Biochemist: The target is a bacterial CobQ/CobB/MinD/ParA nucleotide binding domain protein: MILVVGHTKGGVGKSLLAVNLAIARARCGHRKVLLVDGDHQATAVKFTELRAQVTGKSDYTAISLVGSALRTQVRQLAPNYNDVVIDVGGQDTTSLRAALTVAHKLLVPVPPRTWEIWATEQLVPLVEEAQEINESLRAFTVINAADPQGQDNEQAACLLREFEPTLTYLDVPLVRRKTWSDAITQGQAVHECKPRNSKAVAELVALVRAIYRKAGN

The starting design is a 90-residue minibinder: DELDELRGNAAFIIDIALHAVGDKPNVFDMSFEEKFRVAKREVFALLDAVAPDVEFTPEFRAELKERIKEAVKRFHRAVMEEKRRRERRQ

Backbone model:
Amino acid sequence: MILVVGHTKGGVGKSLLAVNLAIARARCGHRKVLLVDGDHQATAVKFTELRAQVTGKSDYTAISLVGSALRTQVRQLAPNYNDVVIDVGGQDTTSLRAALTVAHKLLVPVPPRTWEIWATEQLVPLVEEAQEINESLRAFTVINAADPQGQDNEQAACLLREFEPTLTYLDVPLVRRKTWSDAITQGQAVHECKPRNSKAVAELVALVRAIYRKAGN
Amino acid sequence: DELDELRGNAAFIIDIALHAVGDKPNVFDMSFEEKFRVAKREVFALLDAVAPDVEFTPEFRAELKERIKEAVKRFHRAVMEEKRRRERRQ
């Protein structure tokens, strides 16, 4: 499956989720996984280099692809892999638009602040445009860095549901936890770090289950 | 088919459980049976946390136990090979 993890804004946790999902899929029964870094910051490639240095292997293949060439290159490479995860975003939407033309799914992480949710509205026309060429494209929002106490998450979910049916809300929030950033700084997925945060791990498993469901569910 | 979806995620859930086994300070001295018991407990604890409203059939539980057993066999072999490698370095 080709999954895009993306947003037009930075600081929403897209690269963090992209690497955790790539590792999770690589651990799913000998899957071949391609991680595409579509961001000029090269955060996913830098993480992959750190991971190889710390653990001796990364469990997936990582490459950098940006701009309109991303569509052609992903189409050529994707048949060699069971899963492709594309980490893409930023104000220049060229790479994002190209990625959406070949993706099966888009995952949009959104912090539970009202301004961040309103900014997510900008993705609606981009997804609708991509669906004219890529009719099977499914797009989803998920709350990232959710408040542990939970009350603001219900309001955020209500606002995100207003973008349905174009952006389907996934009710599997990822709570703000130090363990997410701690794992990244060690070149690890959240389930690999010590000490292990069982709540964060359960949240990742729930997300993997929700986004990698069979088509037509 | 919530059970079918959980079955599709079983390899990742088992991988998480093996990391929990590998974190034990006595992992090099644990028997296969001890590793299997810990891994089995971790898998079902995670399933209870992620899918609390799903009823697990005896057939699903038996299938999952066999998959855990096979994964722990491979993990145990790898741990014992690493133990021998470290002993040779000394």

How does it sit?

Structural biologist: All structures and outcomes here are computed, and none comes from an assay. The binder's first helix lies across a mostly helical site, with Phe12 among target Ala24, Cys28, His191, Leu204, Val205 and Val208. Binder Glu5, Asp15 and Asp23 form salt bridges, while Leu46 and Val50 of the second helix rest on target Ala202 and Val205.

Biochemist: What does Glu2→Trp + Ala11→Val + Phe12→Trp do? Glu2 grazes target Arg209, Ala11 touches Cys28, and Phe12 occupies that largely nonpolar pocket.

Structural biologist: It is predicted to diminish binding sharply, and no reliable pose emerges. Larger side chains may crowd the pocket, but no single mutation can be blamed.

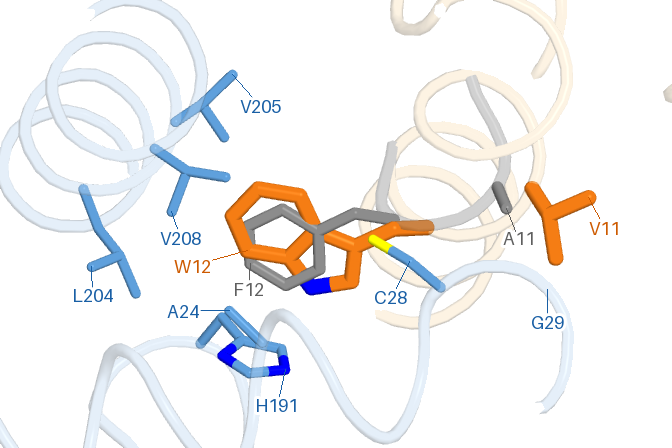
Phe12→Trp and Ala11→Val near target Ala24, Cys28 and His191, with old side chains gray, new ones orange and target residues blue. Dashes in these pictures mark polar contacts in a single prediction; the text follows the consensus of the predictions, so the two can differ.

Biochemist: And Leu6→Asn + Ala11→Ile + Phe12→Met? Leu6 rests on target Arg209, Ala11 on Cys28, and Phe12 in its pocket.

Structural biologist: This is a far poorer predicted binder, again without a dependable placement. Losing the ring or adding bulk beside it could be responsible.

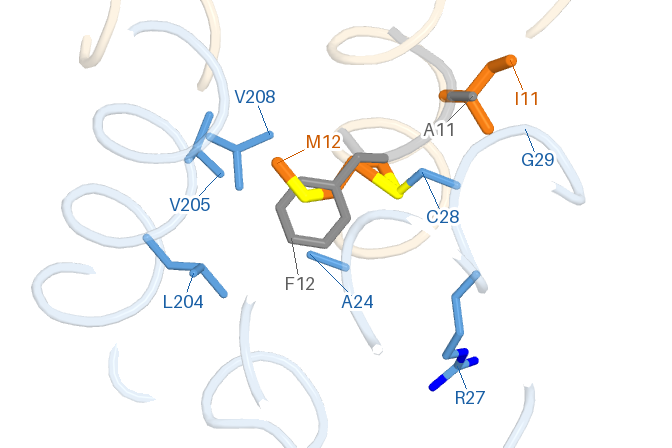
Phe12→Met and Ala11→Ile near target Ala24, Cys28 and Val208.

Biochemist: What about Leu6→Ile alone, at that contact with target Arg209?

Structural biologist: It is predicted to be tolerated, without gain, so the starting design stays. Ile6 only brushes Arg209, and Phe12 loses touch with target Cys28. Neither contact seems essential.

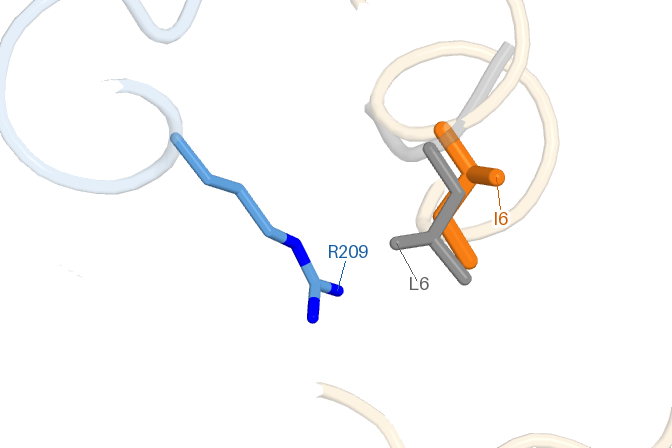
Leu6→Ile beside target Arg209.

Biochemist: Ala11→Gly removes the methyl that touches target Cys28. What happens?

Structural biologist: It is predicted to boost binding, and this becomes the best design so far. Gly11 skims target Arg27 and Cys28. Phe12 trades its Cys28 contact for packing and a backbone-to-backbone hydrogen bond with Arg27. Glycine usually costs helix stability, but here it probably allows a closer approach, even though binder Asp15 now nears the like charge of target Glu192.

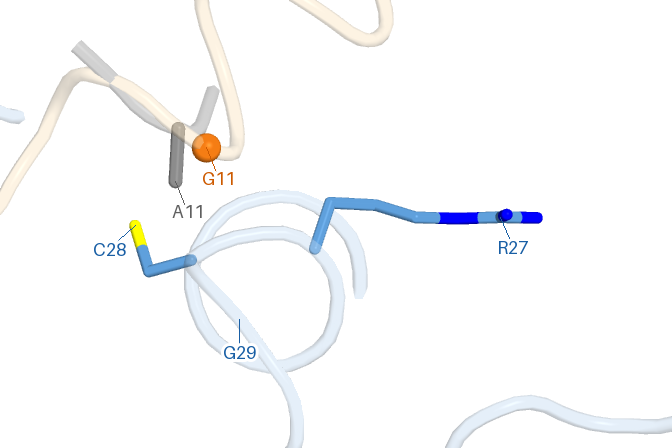
Ala11→Gly beside target Arg27, Cys28 and Gly29.

Biochemist: On that background, how does Glu5→Leu + Leu6→Tyr + Ala20→Arg fare? Glu5 pairs with target Arg209 and Arg213, Leu6 leans on Arg209, and Ala20 grazes Arg196.

Structural biologist: It is computed to be highly unfavorable, with no trustworthy pose. Removing an acid and adding a base plausibly suits this arginine-rich surface badly, though the tyrosine may matter too.

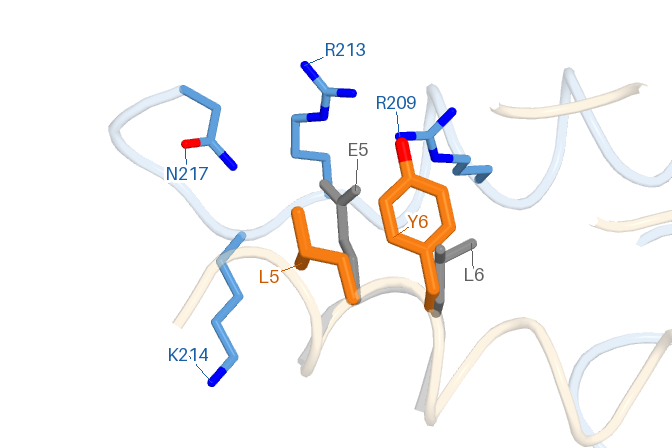
Glu5→Leu and Leu6→Tyr, laid onto the earlier design's pose, near target Arg209 and Arg213.

Biochemist: Take Leu6→Met + Gly11→Ala + Ala20→Ser. Leu6 lies against target Arg209, Gly11 skims Arg27 and Cys28, and Ala20 just reaches Arg196.

Structural biologist: That is predicted to be very damaging. Met6 and Ser20 keep similar contacts, but Ala11 and Phe12 return to target Cys28, and Phe12 loses its packing and hydrogen bond with Arg27. This fits a preference for glycine, although the other mutations may add to the loss.

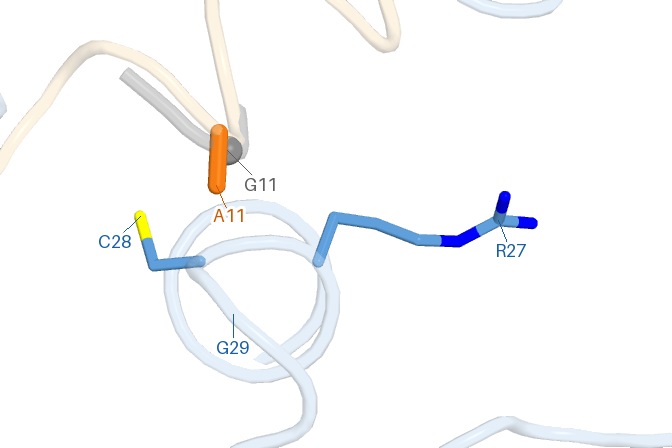
Gly11→Ala beside target Arg27, Cys28 and Gly29.

Biochemist: What of Glu5→Leu + Phe12→Leu + Asp15→Asn? Glu5 pairs with target Arg209 and Arg213, Phe12 fills the pocket, and Asp15 forms a salt bridge with Arg27 and a hydrogen bond with His191.

Structural biologist: Predicted binding falls steeply, and the binder cannot be placed with confidence. The acids and the ring disappear together, so their shares are unknown.

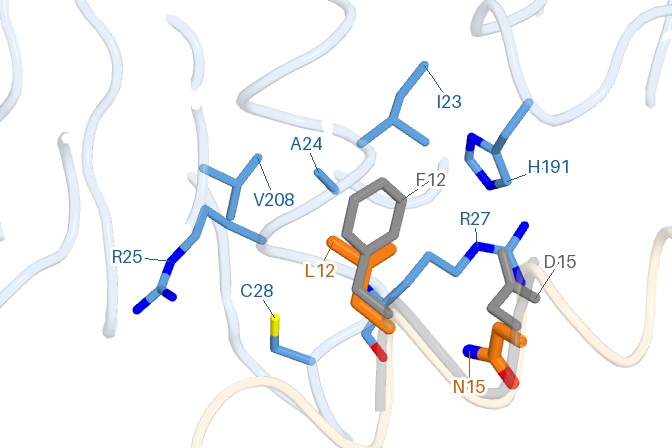
Phe12→Leu and Asp15→Asn, laid onto the earlier design's pose, near target Ala24, Arg27 and His191.

Biochemist: Does Asp1→Ser matter? Asp1 has no lasting contact with the target.

Structural biologist: It is computed to be neutral and is not kept. Ser1 also stays clear. Binder Glu5 gains a hydrogen bond to target Asn217, apparently of little value.

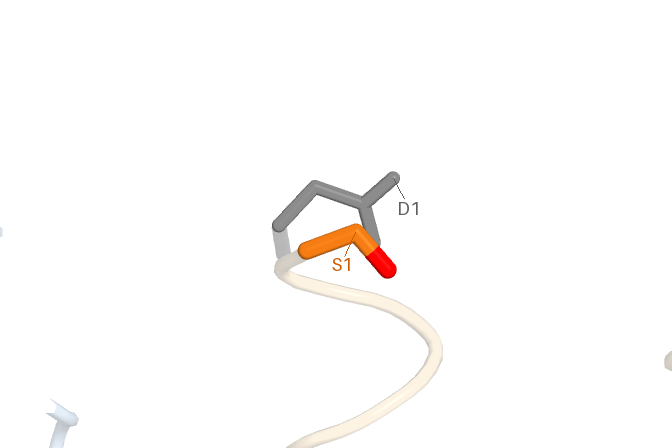
Asp1→Ser, with no target residue close enough to draw.

Biochemist: And Val54→Trp, at a loop residue that grazes target Arg209?

Structural biologist: It yields a poorer predicted binder. Trp54 lies against Arg209, and binder Val50 gains contact with target Ala206. The contacts don't explain the loss, and they show that extra packing need not help.

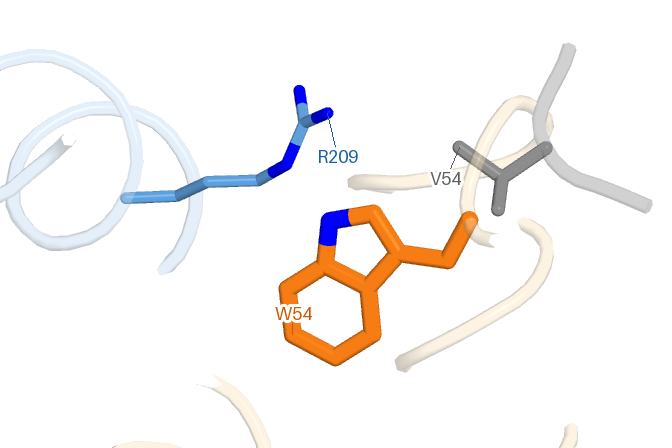
Val54→Trp beside target Arg209.

Biochemist: How about Phe28→Tyr, in a binder loop without steady target contact?

Structural biologist: Predicted binding is essentially unchanged, so the Gly11 design stays. Tyr28 makes no steady contact either, which presumably leaves its hydroxyl nothing to contribute.

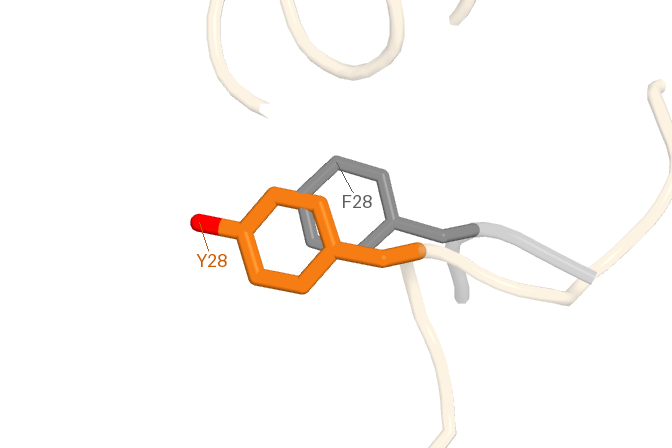
Phe28→Tyr, with no target residue close enough to draw.

Biochemist: What does Asn9→Leu do? Asn9 now lightly touches target Arg25, Cys28, Val208 and Arg209.

Structural biologist: It is predicted to boost binding greatly, giving the new best design so far. Leu9 settles against Val208 and Arg209, and binder Asp53 gains a salt bridge with Arg209. Leucine probably suits the valine and the arginine's hydrocarbon stem better than a polar amide does, extending the nonpolar patch one helical turn from Phe12. It also favors a helix.

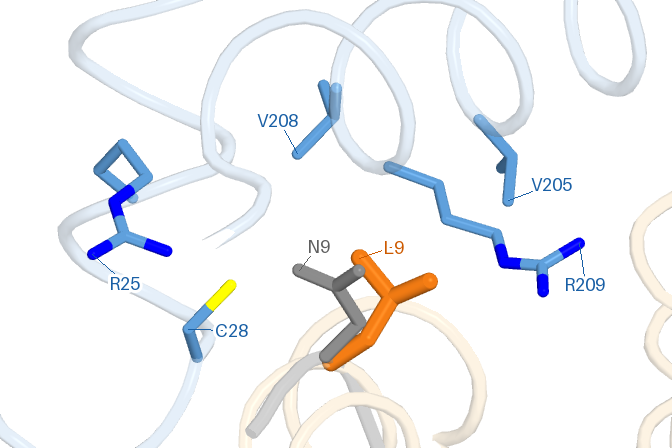
Asn9→Leu among target Val205, Val208 and Arg209.

Biochemist: With Leu9 in place, consider Phe12→Glu + Gly22→Tyr + Ala51→Gln. Phe12 contacts target Ala24, Arg27, His191, Leu204 and Val205, while Gly22 skims Lys194 and Ala51 skims Arg209.

Structural biologist: The combination is computed to be strongly unfavorable, leaving no credible pose. Burying a charge in the pocket is a likely cause, though it is not isolated here.

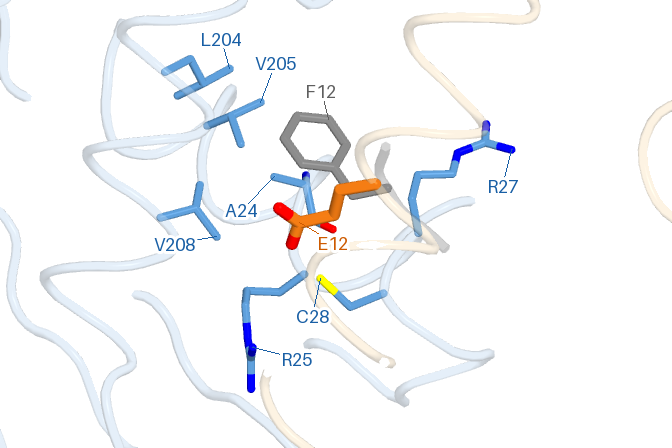
Phe12→Glu, laid onto the earlier design's pose, near target Ala24, Leu204 and Val205.

Biochemist: And Phe12→Ser by itself, in the same pocket?

Structural biologist: That is predicted to be severely damaging, and no convincing pose remains. This mutation does isolate the position. Serine is presumably too small and polar to fill the space, suggesting that the ring anchors the interface.

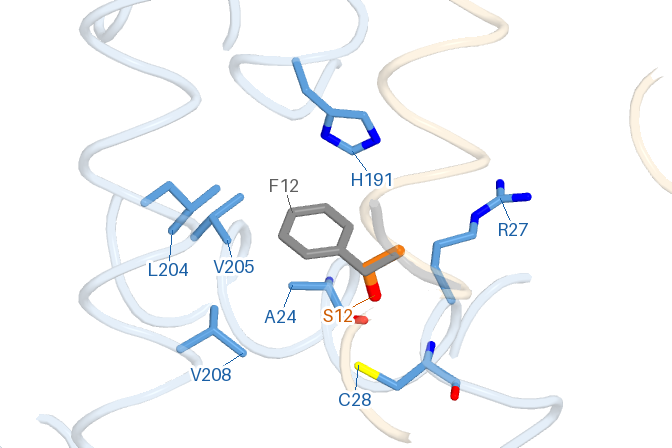
Phe12→Ser, laid onto the earlier design's pose, near target Ala24, His191 and Leu204.

Biochemist: What follows from Asp53→Gln, given Asp53's salt bridge with target Arg209?

Structural biologist: It is predicted to be tolerated, with no advantage, and is not carried forward. Gln53 makes no lasting contact, but binder Glu5 picks up a salt bridge with Arg209, perhaps compensating. Leu9's benefit therefore seems not to depend on Asp53.

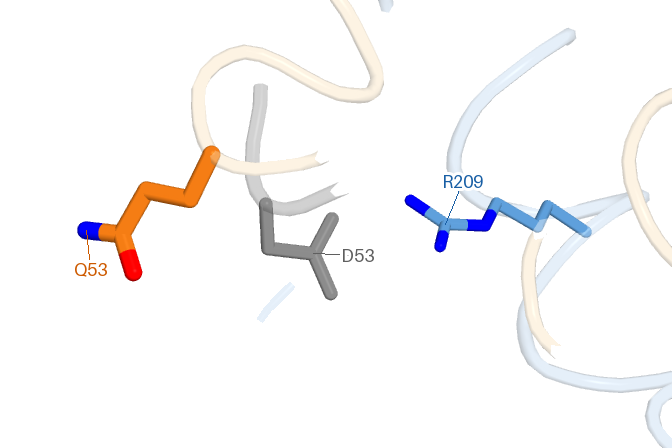
Asp53→Gln beside target Arg209.

Biochemist: How about Asp1→Ser + Lys24→Tyr + Ala49→Lys? None of these binder residues steadily touches the target.

Structural biologist: Together they are predicted to be advantageous, and all enter the best design so far. Lys49 reaches from the second helix to target Ala202, probably using its hydrocarbon stem, while Ser1 and Tyr24 stay clear. Ser1 alone was neutral earlier, and the new contact makes Lys49 a candidate, but an indirect effect of Tyr24 cannot be excluded.

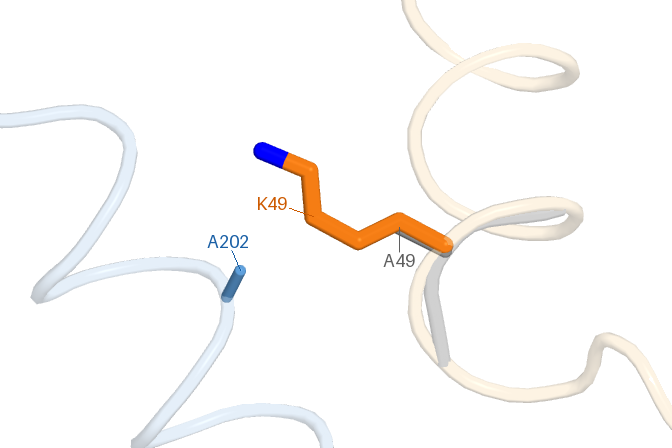
Ala49→Lys beside target Ala202.

Biochemist: And Glu2→Asp + Leu9→Asp + His19→Asn? Glu2 now pairs with target Arg209, Leu9 covers Val205, Val208 and Arg209, and His19 rests on Glu192.

Structural biologist: This is a much poorer predicted binder. Asp2 loses the salt bridge, Asn19 only brushes target His191 and Glu192, and binder Ile13 leaves target Val205. Asp9 pairs with target Arg25, and binder Glu5 hydrogen-bonds to the backbone of target Lys214. These polar gains seem not to repay the lost packing, which fits the Asn9→Leu result, though each mutation may contribute.

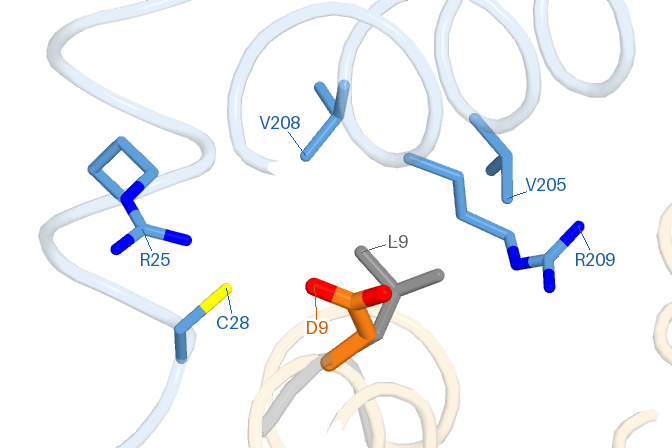
Leu9→Asp near target Arg25, Val205, Val208 and Arg209.

Biochemist: What about Asp15→Val? Asp15 lies against target Arg27 in a salt bridge, hydrogen-bonds to His191 and sits near Glu192.

Structural biologist: It is computed to be about neutral and is not kept. Val15 retains only the packing on Arg27, and several contacts shift elsewhere, with binder His19 meeting target Arg196 and Phe12 leaving Cys28. Relief from repulsion by Glu192 may offset the lost polar bonds.

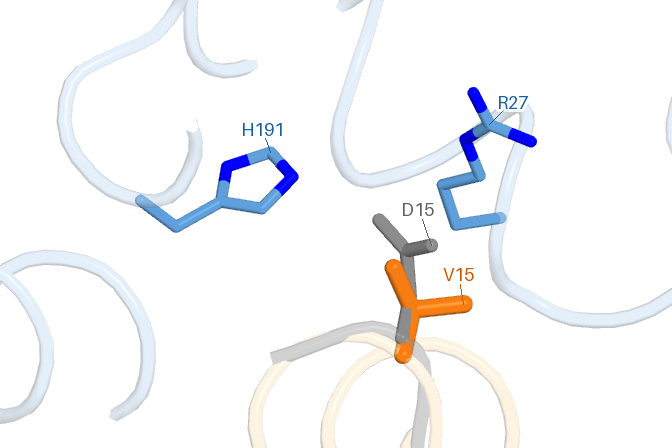
Asp15→Val beside target Arg27 and His191.

Biochemist: Which design is best overall?

Structural biologist: The one carrying Asp1→Ser + Asn9→Leu + Ala11→Gly + Lys24→Tyr + Ala49→Lys. It is a far better predicted binder than the start, with a confidently modelled interface: SELDELRGLAGFIIDIALHAVGDYPNVFDMSFEEKFRVAKREVFALLDKVAPDVEFTPEFRAELKERIKEAVKRFHRAVMEEKRRRERRQ

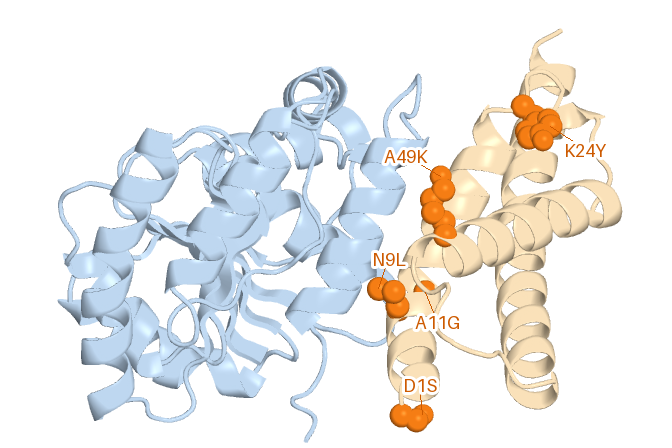
The whole final complex, with the target pale blue, the binder pale orange and side chains that differ from the start as orange spheres.

Biochemist: So what does this target want from a binder?

Structural biologist: The predictions favor a nonpolar helical face centered on Phe12, in the pocket of target Ala24, His191, Leu204 and Val205. They favor leucine at binder position 9, against target Val208 and Arg209, and glycine at 11, where the helix passes target Arg27 and Cys28. Binder Ile13, Ile16, Leu46 and Val50 complete the packing, though their roles are untested, and Lys49 may extend it.

Binder acids at 2, 5 and 23 complement the basic rim of target Lys194, Arg196, Arg209 and Arg213, but their individual worth is unsettled, and Asp15 or Asp53 can each be replaced with little predicted change. The predictions argue against replacing Phe12, putting a side chain at 11, placing a polar or charged residue at 9, or adding tryptophan's bulk at 54.